Mutating a minibinder against a Rickettsia acyltransferase

The target was acyl-[acyl-carrier-protein]--UDP-N-acetylglucosamine O-acyltransferase from Rickettsia.

Target sequence: MAKTFVAEGDALVLLNQNEEAVDTYATAENIYWNNYKENMKNVYEISNMYFAAAKASCTLPKKFWYEKFHNNQIEQFGADHPNSIKILNLKCDGSN

Starting minibinder, 90 residues: MSVIERLRELFERAVEEAGSEEERLERAREIVRDYARRLRIPLSDGSIDVLAEIFYSRALYSDGRISDEGFDELMRRLKRLMRAEAEAAQ

Predicted structure:
Amino acid sequence: MAKTFVAEGDALVLLNQNEEAVDTYATAENIYWNNYKENMKNVYEISNMYFAAAKASCTLPKKFWYEKFHNNQIEQFGADHPNSIKILNLKCDGSN
Amino acid sequence: MSVIERLRELFERAVEEAGSEEERLERAREIVRDYARRLRIPLSDGSIDVLAEIFYSRALYSDGRISDEGFDELMRRLKRLMRAEAEAAQ
């Protein structure tokens, strides 16, 4: 179930529909959280989703979703995780 | 109806159409081409193939016609192709 929303998000990015892609990734995150909670760190694919979601969010004028996906990636996988570093390196910092 | 909801419907029907897998995939590519044209997005043939396979595989998975492991393998392969396509476009 969550996997289908990740796949759709990826497809929407290729279709240049980044706002809808972000909404779709957020749906997938919610499903992953409901299924795994504190065990999300044991599911490698979730971290890859966070990078894709943060990257798509970075194209949007509002940085709320970028910050949310970045913080959730750090919280679940740690700041030193390769995908946490990749998200930071997008340099999409426009938060308040 | 949103773009993603319309695409879901089209691909759910595409996986049920008569013909070979190859014929169904070609019709899936036609769906993607039509949508790219409507959205005014110039897509390479490679991107069209990836998009068609993503939605086709998603429809099969939602119907229970491929396993979790099968879908994961397909999606990992397709994500590599997506990454390569994005790099080639730079």

Both the structures and the outcomes described here were computed rather than measured, so real binding may differ.

1. We begin with I4R and K79R, which together raised predicted affinity. In the binder's first helix, Ile4 had rested against target Glu8, Leu12 and Glu20. Arg4 kept the backbone hydrogen bond to Glu20, reached target Thr24 and added a salt bridge to Glu8. In helix 4, Arg79 paired with target Asp10, as the lysine had. The added charge pairing may explain the gain, but neither mutation was tested alone. This variant became the incumbent, the design on which further mutations were made.

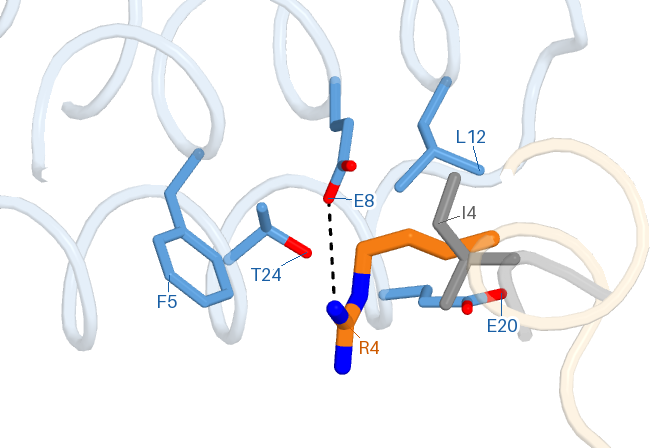
I4R beside target Phe5, Glu8, Leu12, Glu20 and Thr24, with the old side chain gray, the new one orange and target residues blue. Only one of the repeated predictions is pictured each time, with dashes for its possible hydrogen bonds; the discussion ignores those that don't recur across predictions.

2. With R4I, S57V and M82A, predicted affinity fell sharply. Binder position 4 gave up its salt bridge to target Glu8. In helix 4, Met82 had covered target Asp10 and Leu14, whereas alanine reached only Leu14. Binder position 57 had no lasting contact either way, so the other changes were the likelier causes.

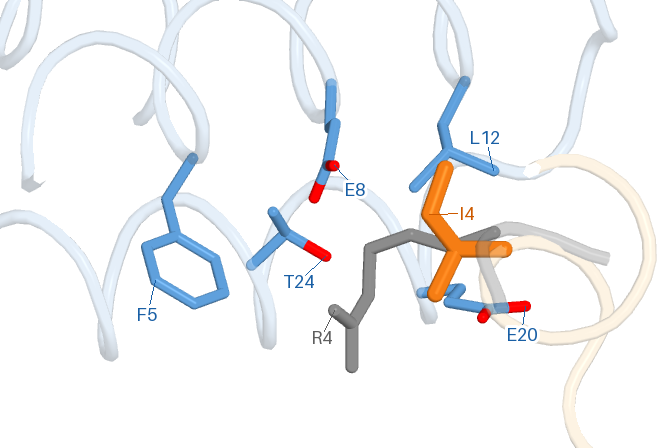
R4I among target Phe5, Glu8, Leu12, Glu20 and Thr24.

3. L51M and R76M made the modelled interface deteriorate badly. Leu51, in binder helix 3, had sat on a hydrophobic patch of target Ala11, Leu14 and Leu15, while binder Arg76 had met target Tyr44 and paired with Glu45. The variant could not be placed reliably on the target. A poorer hydrophobic fit, the lost charge or both may have been responsible.

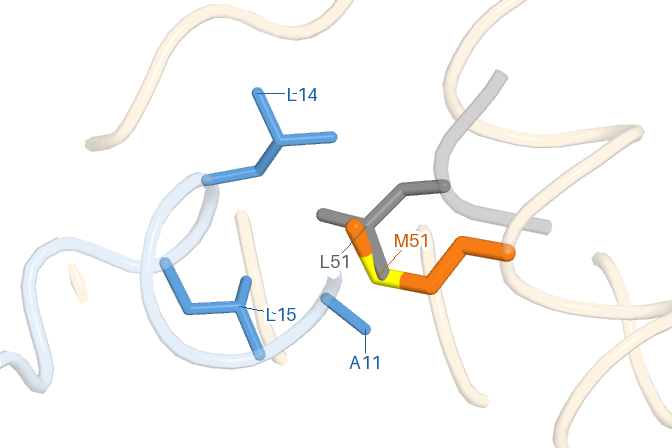
L51M beside target Ala11, Leu14 and Leu15.

4. Next came E5D, R8K and D68P, and predicted affinity was far lower. Binder Arg8 and Asp68 had formed salt bridges with target Glu8 and Lys41, respectively, while binder Glu5 had no regular partner. No dependable binding arrangement emerged. Lysine has less reach than arginine, and proline could have disturbed helix 4, but the effects could not be separated.

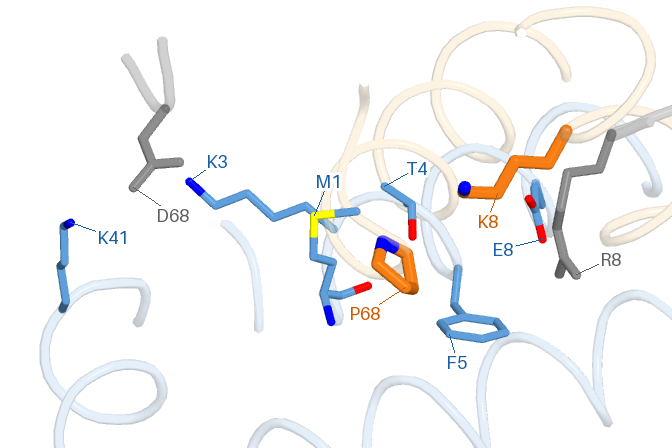
D68P and R8K, overlaid on the incumbent's pose, with target Met1, Lys3, Thr4, Phe5, Glu8 and Lys41.

5. Pairing R4I with M82F decreased predicted affinity greatly. Binder Phe82 touched target Val13 as well as Asp10 and Leu14, but Ile4 again lacked the salt bridge to target Glu8, and binder Arg58 and Met75 lost contact with target Ala7. The ring may have been disruptive itself, or may simply have failed to make up for the missing arginine.

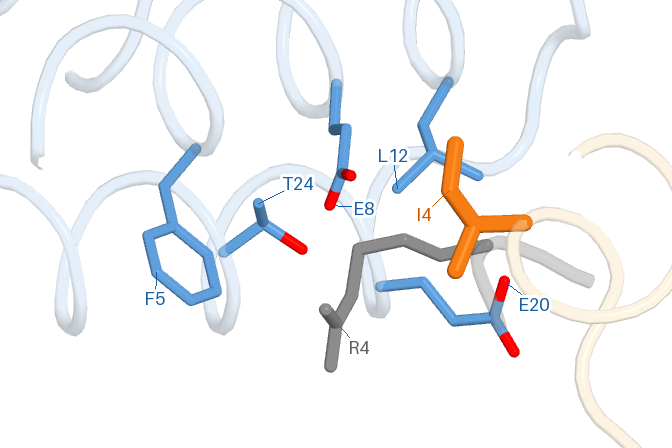
R4I with target Phe5, Glu8, Leu12, Glu20 and Thr24 around it.

6. R4Y, on its own, was expected to hurt severely. Binder Arg4 had combined packing against target Leu12 and Thr24 with charge pairing to Glu8, and with tyrosine the binder's placement became uncertain. A large neutral ring apparently could not replace a flexible, positive side chain in this acidic neighbourhood.

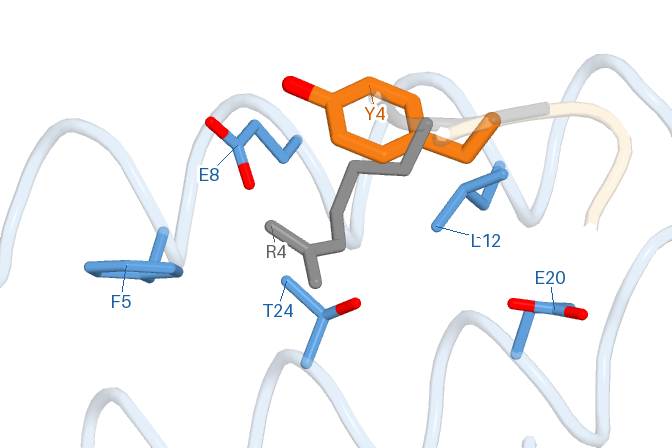
R4Y near target Phe5, Glu8, Leu12, Glu20 and Thr24.

7. When M82A was tried alone, predicted affinity fell steeply. Methionine had lain across target Asp10 and Leu14, but alanine only grazed Leu14, and binder Ser2 lost its hydrogen bond to target Glu20. The long side chain probably supplied important packing, and its removal could have been enough to account for variant 2.

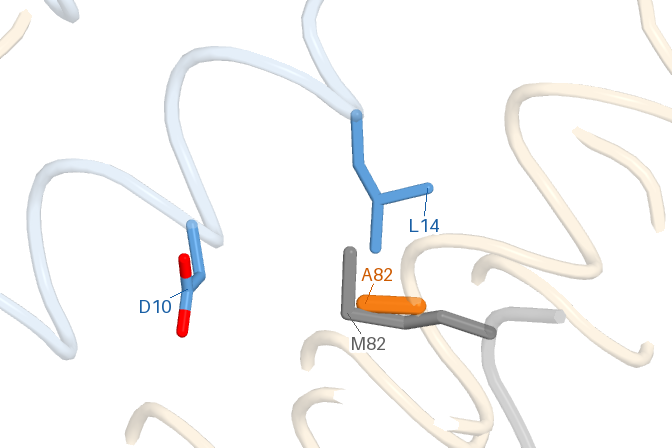
M82A opposite target Asp10 and Leu14.

8. R58I left predicted affinity about unchanged. From binder helix 3, isoleucine still lay against target Thr4, Ala7 and Glu8, although it could not form arginine's salt bridge to Glu8. That suggested packing mattered more than charge at this position. The incumbent stayed, with Arg58.

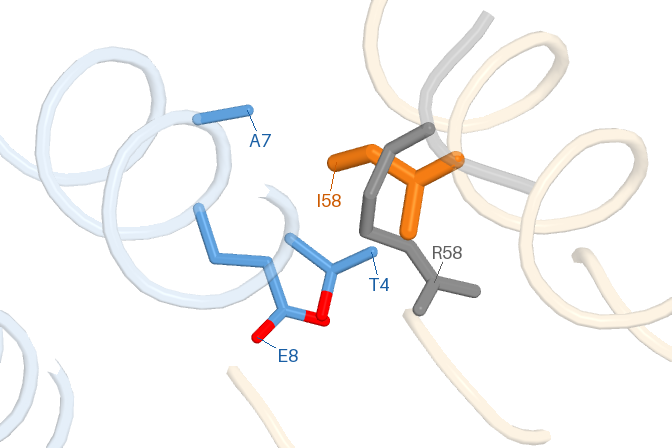
R58I alongside target Thr4, Ala7 and Glu8.

9. For L51Y with R76K, predicted affinity was much lower. The prediction gave no trustworthy complex to inspect. Lysine preserved the charge that had paired with target Glu45, so one might suspect the bulky, more polar tyrosine facing target Ala11, Leu14 and Leu15, though this variant did not isolate it.

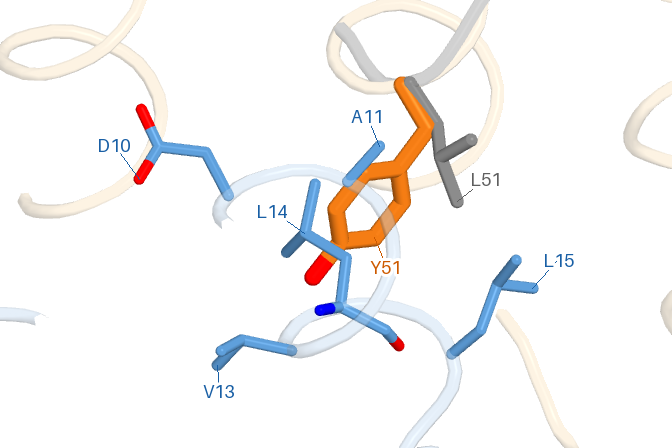
L51Y, superimposed on the incumbent's pose, with target Asp10, Ala11, Val13, Leu14 and Leu15.

10. Under V50F and L51F, the modelled interface deteriorated severely. Binder Val50 and Leu51 had both leaned on target Leu14, and with adjacent phenylalanines the binder found no convincing position. Crowding was a plausible cause. Methionine, tyrosine and phenylalanine had now all fared poorly at binder position 51, though always alongside another mutation.

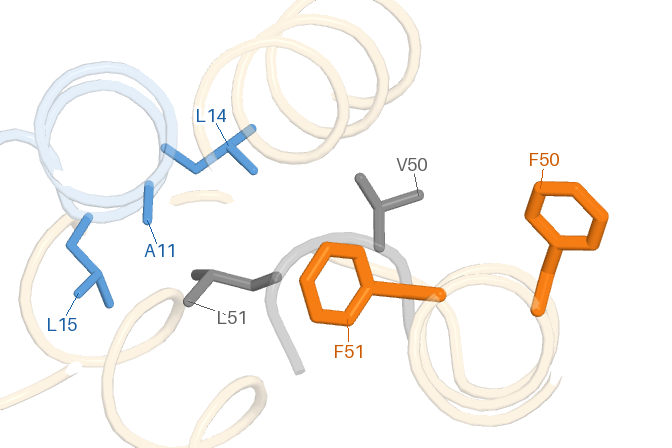
V50F and L51F, laid over the incumbent's pose, with target Ala11, Leu14 and Leu15.

11. The single mutation R4H brought a large decrease in predicted affinity. Arginine's contacts with target Glu8, Leu12 and Thr24 gave way to an unresolved binding mode. Histidine is shorter and mostly uncharged at neutral pH, which again pointed to a need for reach and positive charge.

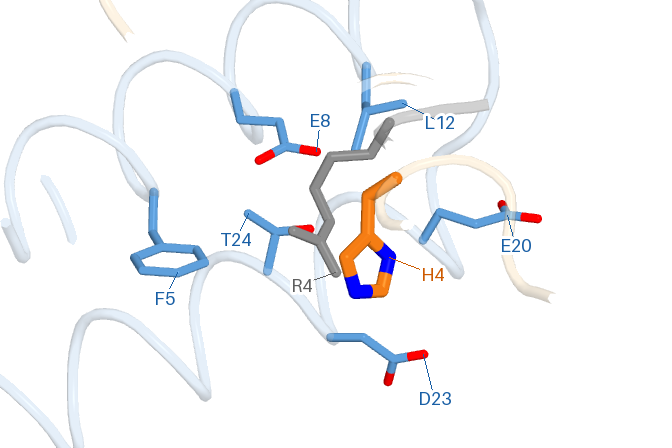
R4H amid target Phe5, Glu8, Leu12, Glu20, Asp23 and Thr24.

12. I41V and R79E lowered predicted affinity. In a binder loop, Val41 kept isoleucine's contact with target Leu15 and added Asn16. Binder Glu79, however, put a negative charge beside target Asp10 where a salt bridge had been, and repulsion probably contributed. Binder Arg4 also switched its salt bridge from target Glu8 to Asp23.

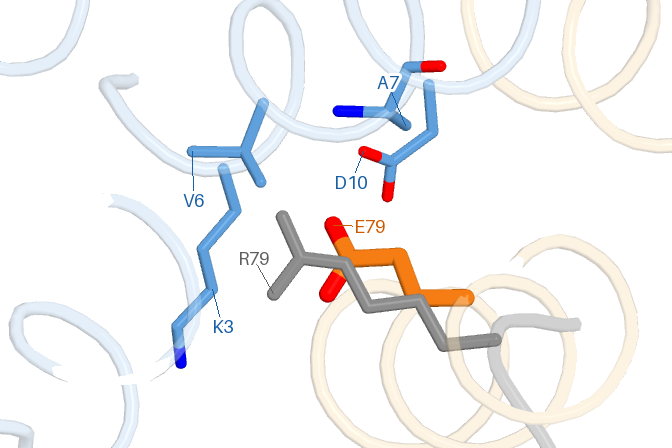
R79E, with the incumbent laid onto the variant's pose, near target Lys3, Val6, Ala7 and Asp10.

13. With D72Y, predicted affinity fell a long way. Asp72, in binder helix 4, had paired with target Lys3 while sitting close to the like-charged Glu45. Tyrosine removed that possible repulsion, yet no reliable complex was predicted. The salt bridge may have mattered more, or the ring may have been too large.

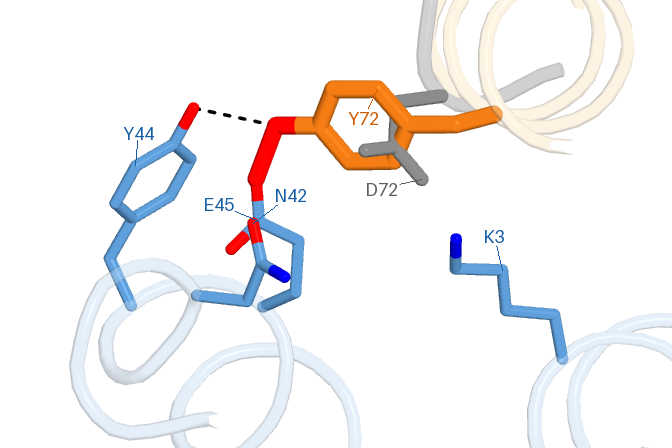
D72Y beside target Lys3, Asn42, Tyr44 and Glu45.

14. R79L was expected to hurt greatly. Leucine could not reproduce arginine's salt bridge to target Asp10, and the binder's position was left in doubt. This supported a preference for positive charge here, although the contacts did not explain why leucine fared worse than the variant carrying glutamate.

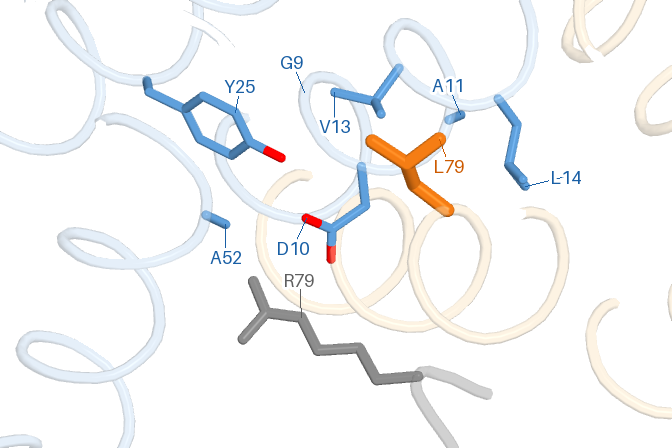
R79L, overlaid on the incumbent's pose, with target residues including Asp10, Ala11, Val13 and Leu14.

15. V50I, R58I and S62E came together, and the modelled interface improved. All lay in binder helix 3. Ile50 stayed on target Leu14, Ile58 kept its packing against target Thr4, Ala7 and Glu8 without the salt bridge, and Glu62 settled against Thr4, which serine had only brushed. Since R58I alone had been neutral, fuller packing at 50 or 62 may have helped, or the combination may have been needed. This variant became the incumbent.

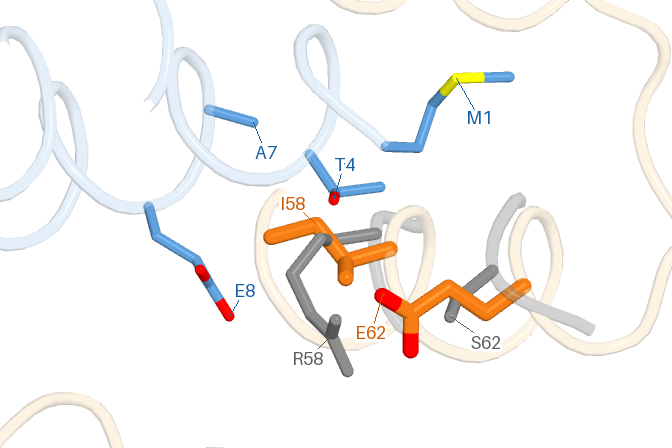
R58I and S62E facing target Met1, Thr4, Ala7 and Glu8.

16. Adding R83E increased predicted affinity. Neither arginine nor glutamate at this helix 4 position made a persistent contact with the target. Packing against target Lys3 passed from binder Asp72 to Asp68, but the contacts offered no clear explanation for the gain. The mutation was carried forward in a new incumbent.

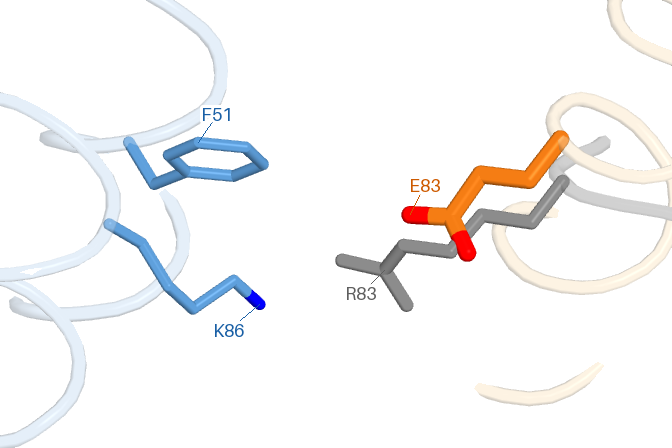
R83E shown with target Phe51 and Lys86.

17. With R4Y, R8H and S47Y, predicted affinity was far lower. Binder Tyr4 hydrogen-bonded to target Glu8 and binder His8 had no stable contact, so the arginines' salt bridges to Glu8 were gone, as was the backbone hydrogen bond from position 4 to target Glu20. Binder Tyr47 lay more fully on target Leu14 than serine had, but apparently could not compensate.

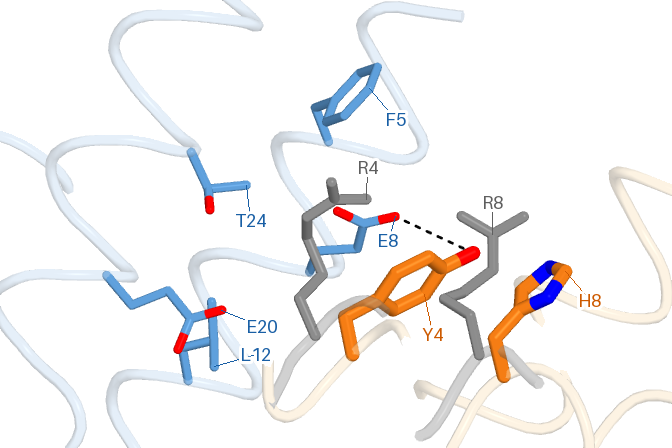
R4Y and R8H near target Phe5, Glu8, Leu12, Glu20 and Thr24.

The best design overall was variant 16, carrying I4R, V50I, R58I, S62E, K79R and R83E. Its predicted affinity was far higher than that of the starting design, and its interface was modelled with confidence.

Final sequence: MSVRERLRELFERAVEEAGSEEERLERAREIVRDYARRLRIPLSDGSIDILAEIFYSIALYEDGRISDEGFDELMRRLRRLMEAEAEAAQ

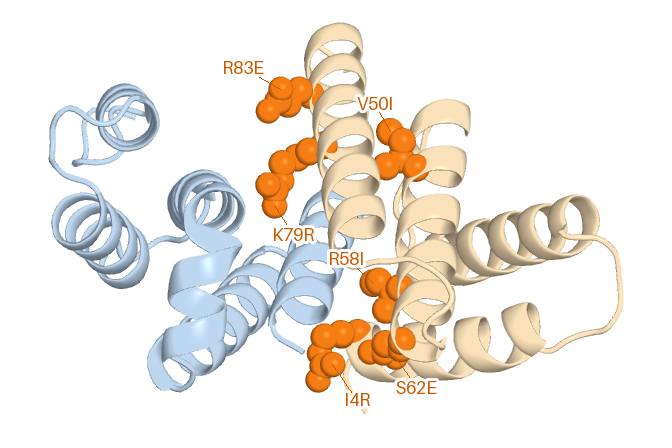
The whole final complex, with the target pale blue, the binder pale orange and side chains that differ from the start as orange spheres.

So what did this target want from a binder? The predictions favored a hydrophobic centre, with binder Ile41, Ile50, Leu51, Ile54, Phe55, Ile58 and Met75 covering the helical face formed by target Ala7, Ala11, Leu14 and Leu15. They also favored the long side chain of binder Met82 over target Asp10 and Leu14. Binder position 58 could do without a charge, while Glu62, on target Thr4, was supported only in combination, and Glu83 helped for no evident reason.

Around that centre, the predictions favored complementary charges: binder Arg4 and Arg8 for target Glu8, binder Arg79 for target Asp10, and binder Asp72 for target Lys3. Single mutations argued against tyrosine or histidine at binder position 4, tyrosine at 72, leucine at 79 and alanine at 82. With less certainty, combined mutations argued against an acid at 79, aromatic rings at 50 and 51, and replacing Arg8 or Arg76.